# Reshaping a minibinder against a RelE/ParE family toxin

A tyrosine lay on a strand of the target, amid leucine and isoleucine side chains and with charged residues nearby. This site belonged to a type II toxin-antitoxin system RelE/ParE family toxin from Chryseobacterium, and variants of a 73-residue minibinder were ranked against it. All structures were predicted by computer, and all outcomes were calculated from their interfaces rather than measured.

Target sequence: MAKRLKWTEFSKSQRKDILEYWNTRNKSKEYSRKLNELFDKIALMILEYPEIGLKISGSECRGRLIRDYYIIYINSEKSIEILSIFDTRQNPEKLEKILGL

Starting binder sequence: QNMKLIAKTKEGTTEYDLNAPDAKEPFILAFLAVKDVENKKERKEIVKILKEFARKNKLSENYLEYLDKVEKQ

Structure prediction before any mutation:
């Protein structure tokens, strides 16, 4: 059975907020469209190569940095689940909750 | 500026090389691991290195605040 790619509701919301931030800041959708394509590409790459992200100590999660965003996911037998797109320029205090620590 | 660190946790021993030109990823991994370093002296030394990296690279002040909390555990 083929492995499924899932985005949690939280990660979908983060993705939307990130794109809207850049649309507003740049007064243009040019960068956010490229960034959105990059998020699609990294998610598909993780699905094909689940260990491309490195294991995050003390959790069942792996992470992969893309630009300023740390993609946090769980690799299971049946699915890749994207839990979060963490903006590494922001407050890291929420990382423990995202990682189930 | 020799920013290599070794984190010893229950999961094993991992080396993080913060000297690389794109060291933000190993920084994040070490940052997430440091709370699990059992030896308090080693944890304090790692926190010192991570704080220096965060300052040098002008990361958010929230990184420094978090590292202060981890050091005091």
């Amino acid at each position: 059975m083929a492995k499924r790619l899932k985005w949690t509701e939280f990660s979908k919301s983060q993705r939307k907020d990130i794109l809207e931030y850049w649309n507003t800041r740049n007064k243009s959708k040019e960068y956010s469209r490229k960034l959105n394509e990059l998020f699609d590409k990294i998610a598909l790459m993780i699905l094909e190569y689940p260990e491309i992200g490195l294991k995050i100590s003390g959790s069942e999660c792996r992470g992969r940095l893309i630009r300023d965003y740390y993609i946090i996911y769980i690799n299971s037998e049946k699915s890749i689940e994207i839990l979060s797109i963490f903006d590494t320029r922001q407050n890291p205090e929420k990382l423990e909750k995202i990682l189930g620590l | 500026q020799n920013m290599k660190l070794i984190a010893k946790t229950k999961e094993g021993t991992t080396e993080y090389d913060l000297n690389a030109p794109d060291a933000k990823e190993p920084f994040i991994l070490a940052f997430l691991a440091v709370k699990d370093v059992e030896n308090k002296k080693e944890r304090k030394e790692i926190v010192k290195i991570l704080k220096e990296f965060a300052r040098k690279n002008k990361l958010s002040e929230n990184y420094l605040e978090y590292l202060d909390k981890v050091e005091k555990q």

The binder's first helix set I28 against that tyrosine, target Y70, while K24, E25, L29 and L32 met target leucines around it. Its third helix brought N62, Y63, Y66 and K69 to the target's stretch from T88 to E96. Each step was made from, and compared with, the best design so far, called the baseline.

## Step 1: K24→W

With K24→W in the binder's first helix, predicted binding was weaker. The lysine had rested against target L65 and T88, formed a salt bridge with D68 and hydrogen-bonded to T88. The variant could not be placed reliably, so its contacts were unknown. Tryptophan offered bulk but no positive charge, probably a poor exchange beside an aspartate. K24 stayed.

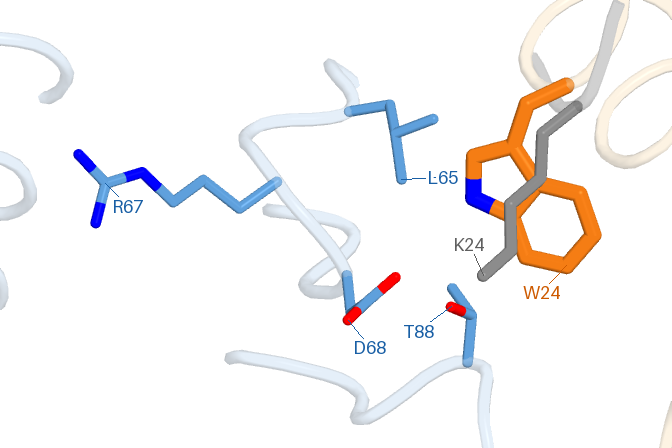
Binder K24→W, overlaid on the baseline pose, with the old side chain in gray, the new one in orange and target L65, R67, D68 and T88 in blue. Only one of the repeated predictions is pictured each time, with dashes for its possible hydrogen bonds; only those that persist from model to model count as bonds in the text.

## Step 2: K24→F and I28→V

The modelled interface deteriorated when K24→F was paired with I28→V, one helical turn away. Phenylalanine removed the charge facing target D68, and valine shortened a side chain that had touched target Y70 and T88. No dependable complex emerged. Either loss could have mattered, and neither mutation was kept.

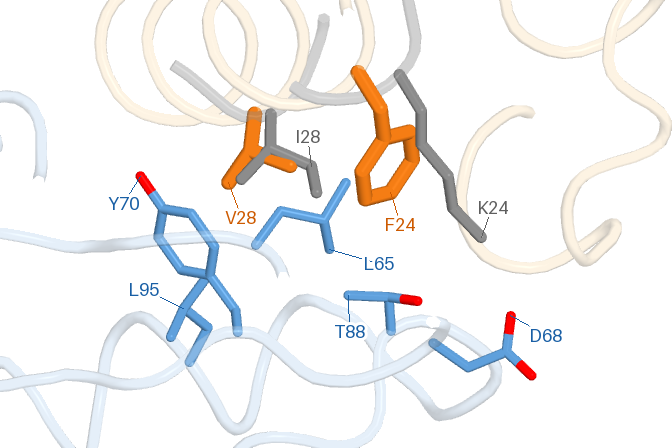
Binder K24→F and I28→V with target L65, D68, Y70, T88 and L95.

## Step 3: E25→S

E25→S, also in the first helix, weakened predicted binding. Glutamate had lain against target L65 and accepted a hydrogen bond from its backbone. Serine might have been too short to do the same, although the variant's uncertain placement left that an inference. The baseline was unchanged.

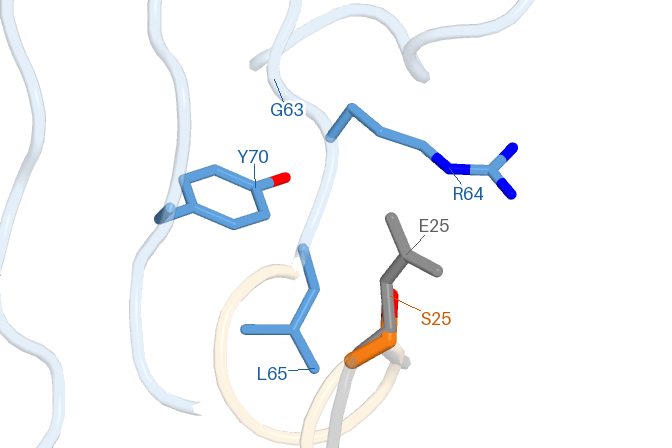
Binder E25→S with target G63, R64, L65 and Y70.

## Step 4: I28→T and Y66→K

Combining I28→T in the first helix with Y66→K in the third gave a poorer modelled interface. Threonine put a polar hydroxyl where isoleucine had met target Y70 and T88. Lysine replaced a tyrosine that had both leaned on target E96 and hydrogen-bonded to it. A salt bridge to that glutamate was chemically possible, but there was no trustworthy structure to support one. Both mutations were dropped.

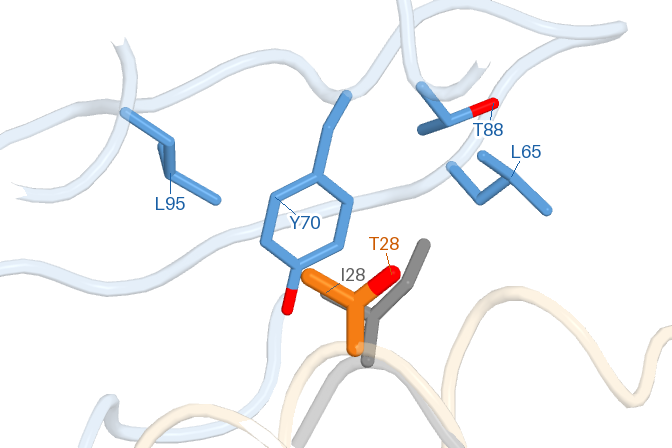
Binder I28→T with target L65, Y70, T88 and L95.

## Step 5: L29→V

With L29→V in the first helix, predicted binding was much stronger. Valine touched target L54 just as leucine had, but the surrounding contacts shifted. Binder E25 and P26 now reached L54 as well, and E25 formed a salt bridge with target R64. In exchange, E25 lost its hydrogen bond to the backbone of target L65, and binder L32 parted from target I56.

The shorter side chain probably let this end of the helix settle more closely against the target. A mutation could thus matter through its neighbors while keeping its own partner. This variant became the baseline.

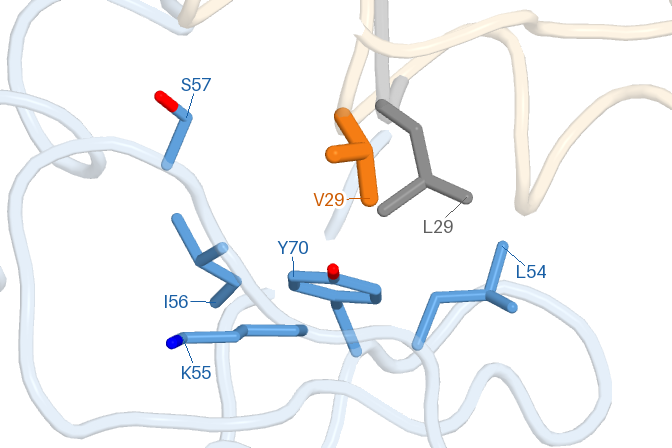
Binder L29→V with target L54, K55, I56, S57 and Y70.

## Step 6: Y16→K and Y63→L

Y16→K in the second strand and Y63→L in the third helix together made the modelled interface deteriorate sharply. Binder Y16 had no consistent partner, whereas Y63 had hydrogen-bonded to the backbone of target T88 and pressed against P92. A leucine side chain could not supply that bond, making position 63 the likelier cause. The variant had no reliable placement, however, and an effect of Y16→K on the binder's fold remained possible. Both tyrosines were retained.

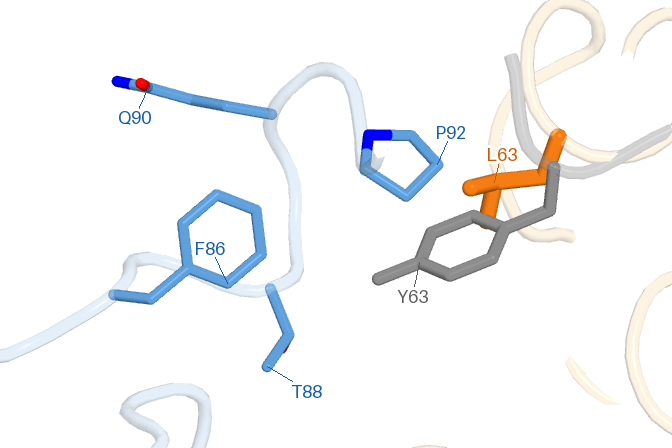
Binder Y63→L, overlaid on the baseline pose, with target F86, T88, Q90 and P92.

## Step 7: E11→L and I28→V

The loop mutation E11→L, made alongside I28→V, left predicted binding far weaker. Binder E11 had hydrogen-bonded to target S57 and the backbone of G58, while I28 had rested on target Y70. The pair removed polar atoms at one spot and trimmed nonpolar surface at another. With the bound arrangement unresolved, neither loss could be singled out, and the baseline stood.

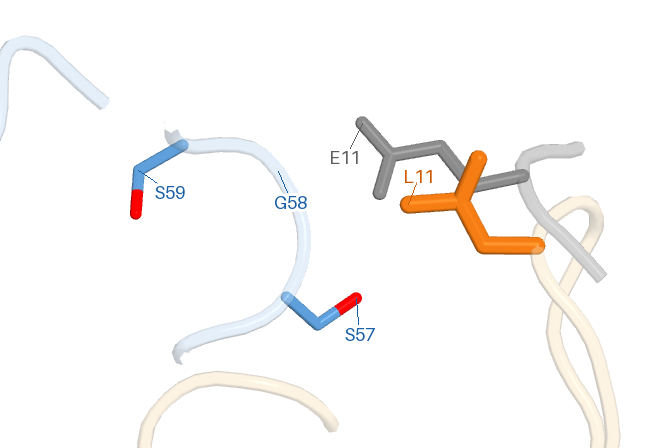
Binder E11→L with target S57, G58 and S59.

## Step 8: E11→Q and K24→I

After E11→Q and K24→I, the modelled interface was much worse. Glutamine could in principle still hydrogen-bond to the target loop at S57 and G58. Isoleucine could reproduce neither the lysine's salt bridge with target D68 nor its hydrogen bond to T88. That cast suspicion on position 24, but no credible complex was available to confirm it. The pair was discarded.

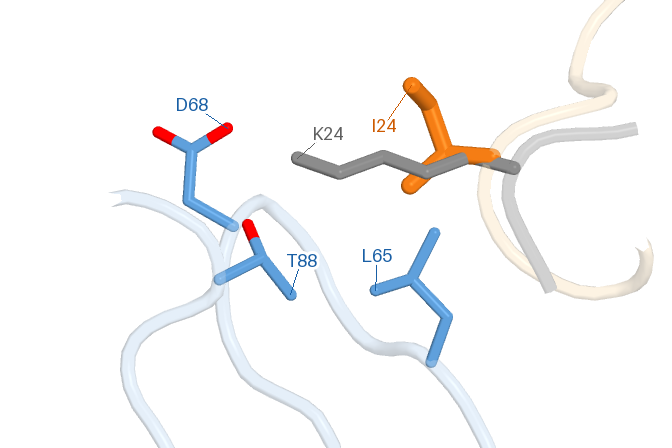
Binder K24→I with target L65, D68 and T88.

## Step 9: P26→Q and N62→Y

P26→Q in the first helix and N62→Y in the third together improved the modelled interface. Glutamine preserved the proline's contact with target L54. Tyrosine kept the asparagine's contacts with target N91 and P92 and extended to Q90, plausibly because its broad ring covered more of that loop.

Elsewhere, binder E25 regained its hydrogen bond to the backbone of target L65, while K24 lost its links to target D68 and T88. The net gain could not be assigned to either mutation alone, and both entered the baseline.

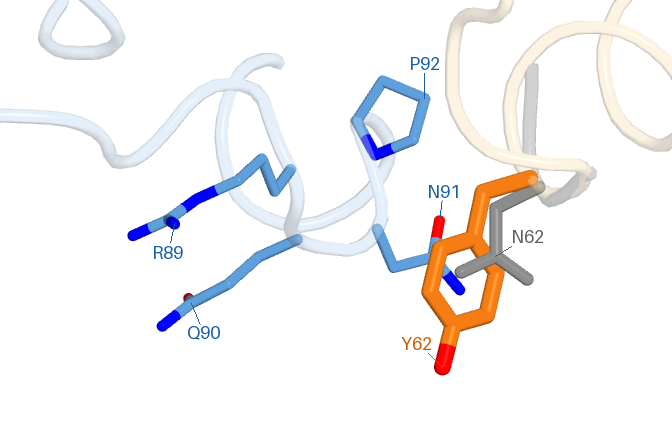
Binder N62→Y with target R89, Q90, N91 and P92.

## Step 10: L5→V

L5→V, in the first strand, left predicted binding essentially unchanged. Neither side chain made a lasting contact with the target. Binder E11 lost its hydrogen bond to target S57, apparently at little cost. The baseline kept L5.

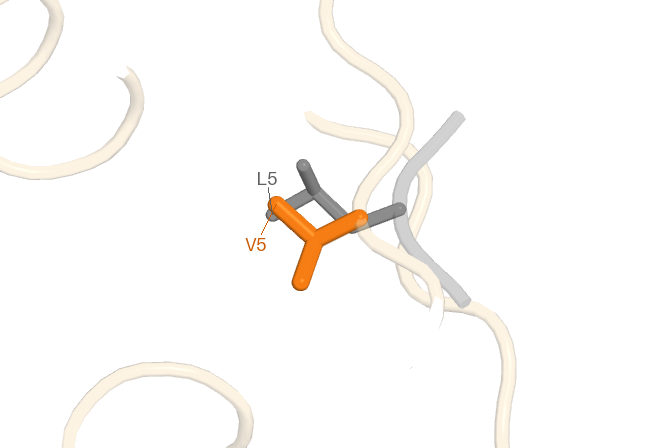
Binder L5→V, with no target residue near enough to be drawn.

## Step 11: K24→R and I28→V

Predicted binding weakened with the combination of K24→R and I28→V. Arginine kept the lysine's contact with target L65 and restored both the salt bridge to D68 and the hydrogen bond to T88. Valine still touched target Y70, so the contacts did not explain the decline. One possibility was that valine, a carbon smaller than isoleucine, fitted less snugly against the ring. The variant was set aside.

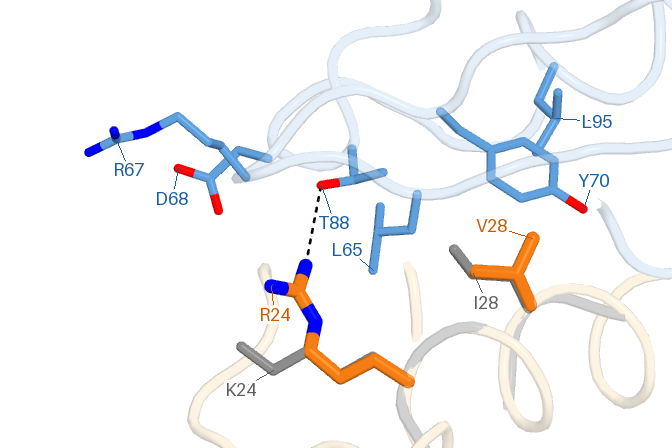
Binder K24→R and I28→V with target L65, D68, Y70 and T88.

## Step 12: V29→F

V29→F caused a large deterioration of the modelled interface. Valine had sat against target L54, whereas the phenylalanine variant could not be positioned with any certainty. The ring probably demanded more room than this part of the interface allowed, consistent with the earlier advantage of valine over leucine. V29 remained.

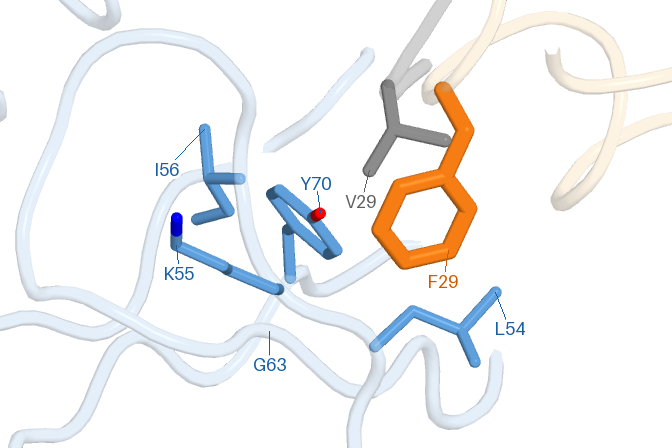
Binder V29→F with target L54, K55, I56, G63 and Y70.

## Step 13: K24→R and E25→D

The adjacent mutations K24→R and E25→D strengthened predicted binding. Lysine had touched only target L65, and arginine added a salt bridge to D68. Aspartate gave up the glutamate's salt bridge with target R64 but still lay against L65 and hydrogen-bonded to its backbone.

Both charges were conserved, so the benefit probably came from geometry: a longer positive side chain to reach D68, and a shorter, less flexible acid to hold the backbone. The two were carried forward together as the new baseline.

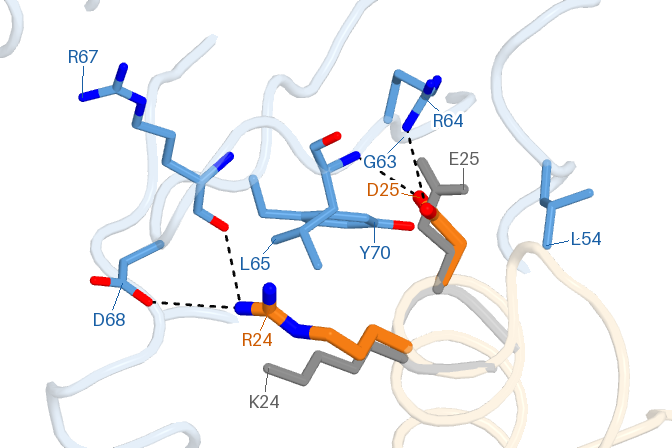
Binder K24→R and E25→D with target L54, R64, L65, D68 and Y70.

## Step 14: I28→S and Y62→F

When I28→S accompanied Y62→F, predicted binding became far weaker. Serine removed most of the nonpolar surface that had met target Y70. Phenylalanine retained the ring that had covered target Q90, N91 and P92, losing only the hydroxyl. The more drastic change at position 28 was the likelier cause, although the mutations were not separated and the complex was poorly defined. Neither was adopted.

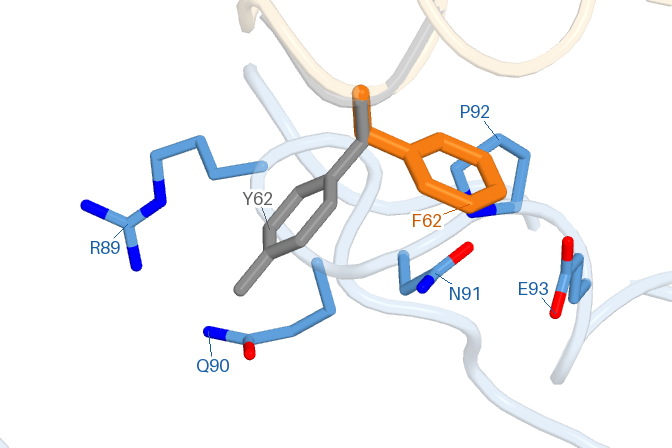
Binder Y62→F, overlaid on the baseline pose, with target R89, Q90, N91, P92 and E93.

## Step 15: Y16→L and R24→K

With Y16→L and R24→K, the modelled interface deteriorated. Binder Y16 had only grazed target S57, and leucine found no regular partner. Lysine stayed against target L65 but lacked the arginine's salt bridge to D68. Binder E11 gained a contact with target S57, while V29 and L32 lost theirs with target I56 and L99, respectively. The result fitted a preference for arginine without isolating it, and the baseline held.

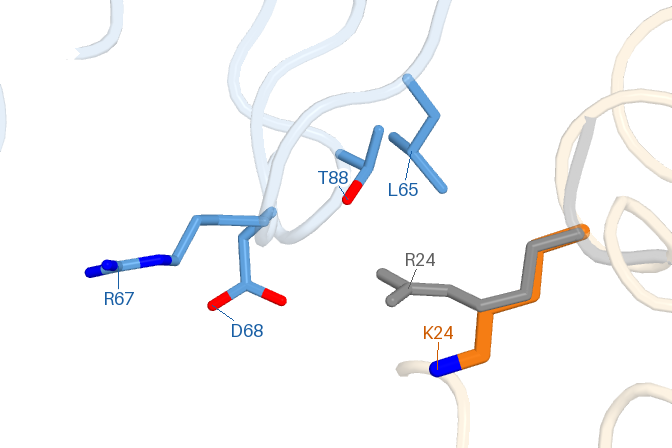
Binder R24→K with target L65, R67, D68 and T88.

## Step 16: V29→L and V47→I

V29→L, together with V47→I in the second helix, gave weaker predicted binding. Leucine touched target L54 and I56 as valine had, but binder Q26 lost contact with L54. Position 47 had no persistent target contact in either form. The longer leucine may have held its neighbor away from the surface, echoing step 5. Both valines stayed.

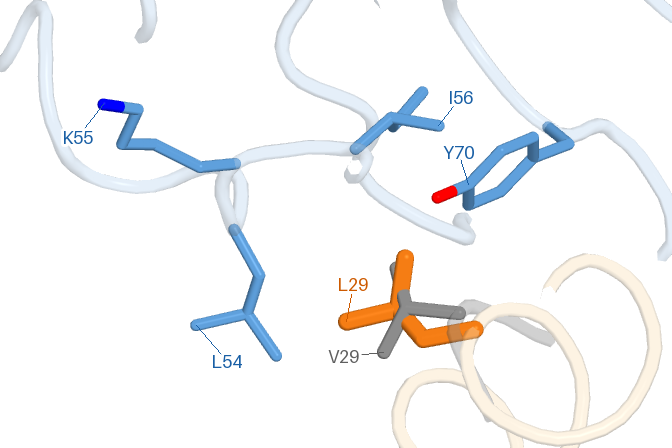
Binder V29→L with target L54, K55, I56 and Y70.

## Step 17: D25→E and V29→P

D25→E and V29→P produced a poorer modelled interface. Glutamate kept the aspartate's interactions with target L65 and also touched L54 and R64. Proline retained the contact with target L54 but not I56, and binder L32 separated from target L99. Lacking a backbone amide hydrogen, proline may also have disturbed the helix, though its share of the decline was not isolated. Neither mutation was kept.

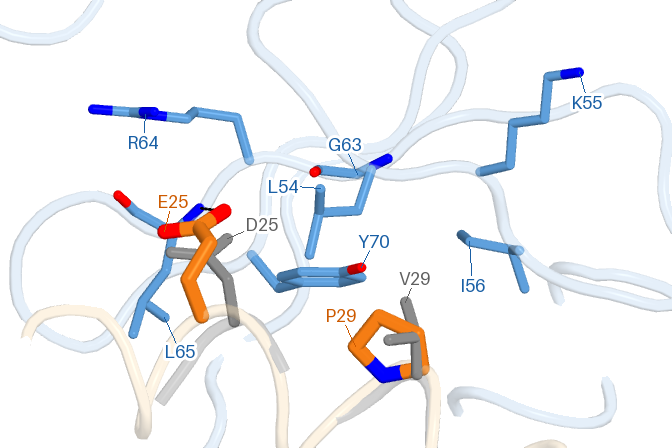
Binder D25→E and V29→P with target L54, I56, R64, L65 and Y70.

## The final design

The best design overall was the baseline from step 13, carrying K24→R, E25→D, P26→Q, L29→V and N62→Y. Its interface was modelled with confidence, and its predicted binding was far stronger than that of the starting design.

Final binder sequence: QNMKLIAKTKEGTTEYDLNAPDARDQFIVAFLAVKDVENKKERKEIVKILKEFARKNKLSEYYLEYLDKVEKQ

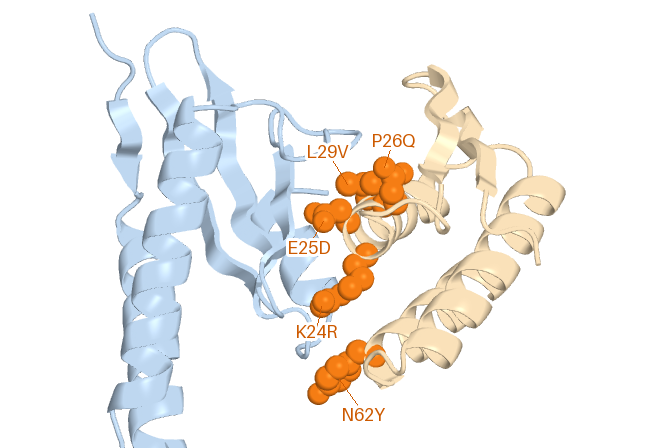
The whole final complex, with the target in pale blue, the binder in pale orange and the side chains that differ from the start as orange spheres.

## What this target wanted from a binder

Along the binder's first helix, the predictions favored nonpolar side chains of closely matched size: isoleucine at 28 against target Y70, and compact valine at 29 against L54 and I56. Valine had the clearest support, from single mutations. Binder F31 and L32, never varied, extended this surface to target P92, L95, L99 and L101.

Around that center, they favored arginine at 24 facing target D68, aspartate at 25 on the L65 backbone and glutamine at 26 beside L54. Binder tyrosines at 62, 63 and 66 covered the target from T88 to E96, while binder E11 met the backbone of target G58 and binder K69 paired with target E93. Most of these preferences rested on paired mutations, and K69 was untested.

The predictions disfavored leucine or phenylalanine at 29, tryptophan at 24 and serine at 25. Paired mutations also argued against other nonpolar residues at 24, proline at 29, smaller side chains at 28, and replacing E11, Y63 or Y66.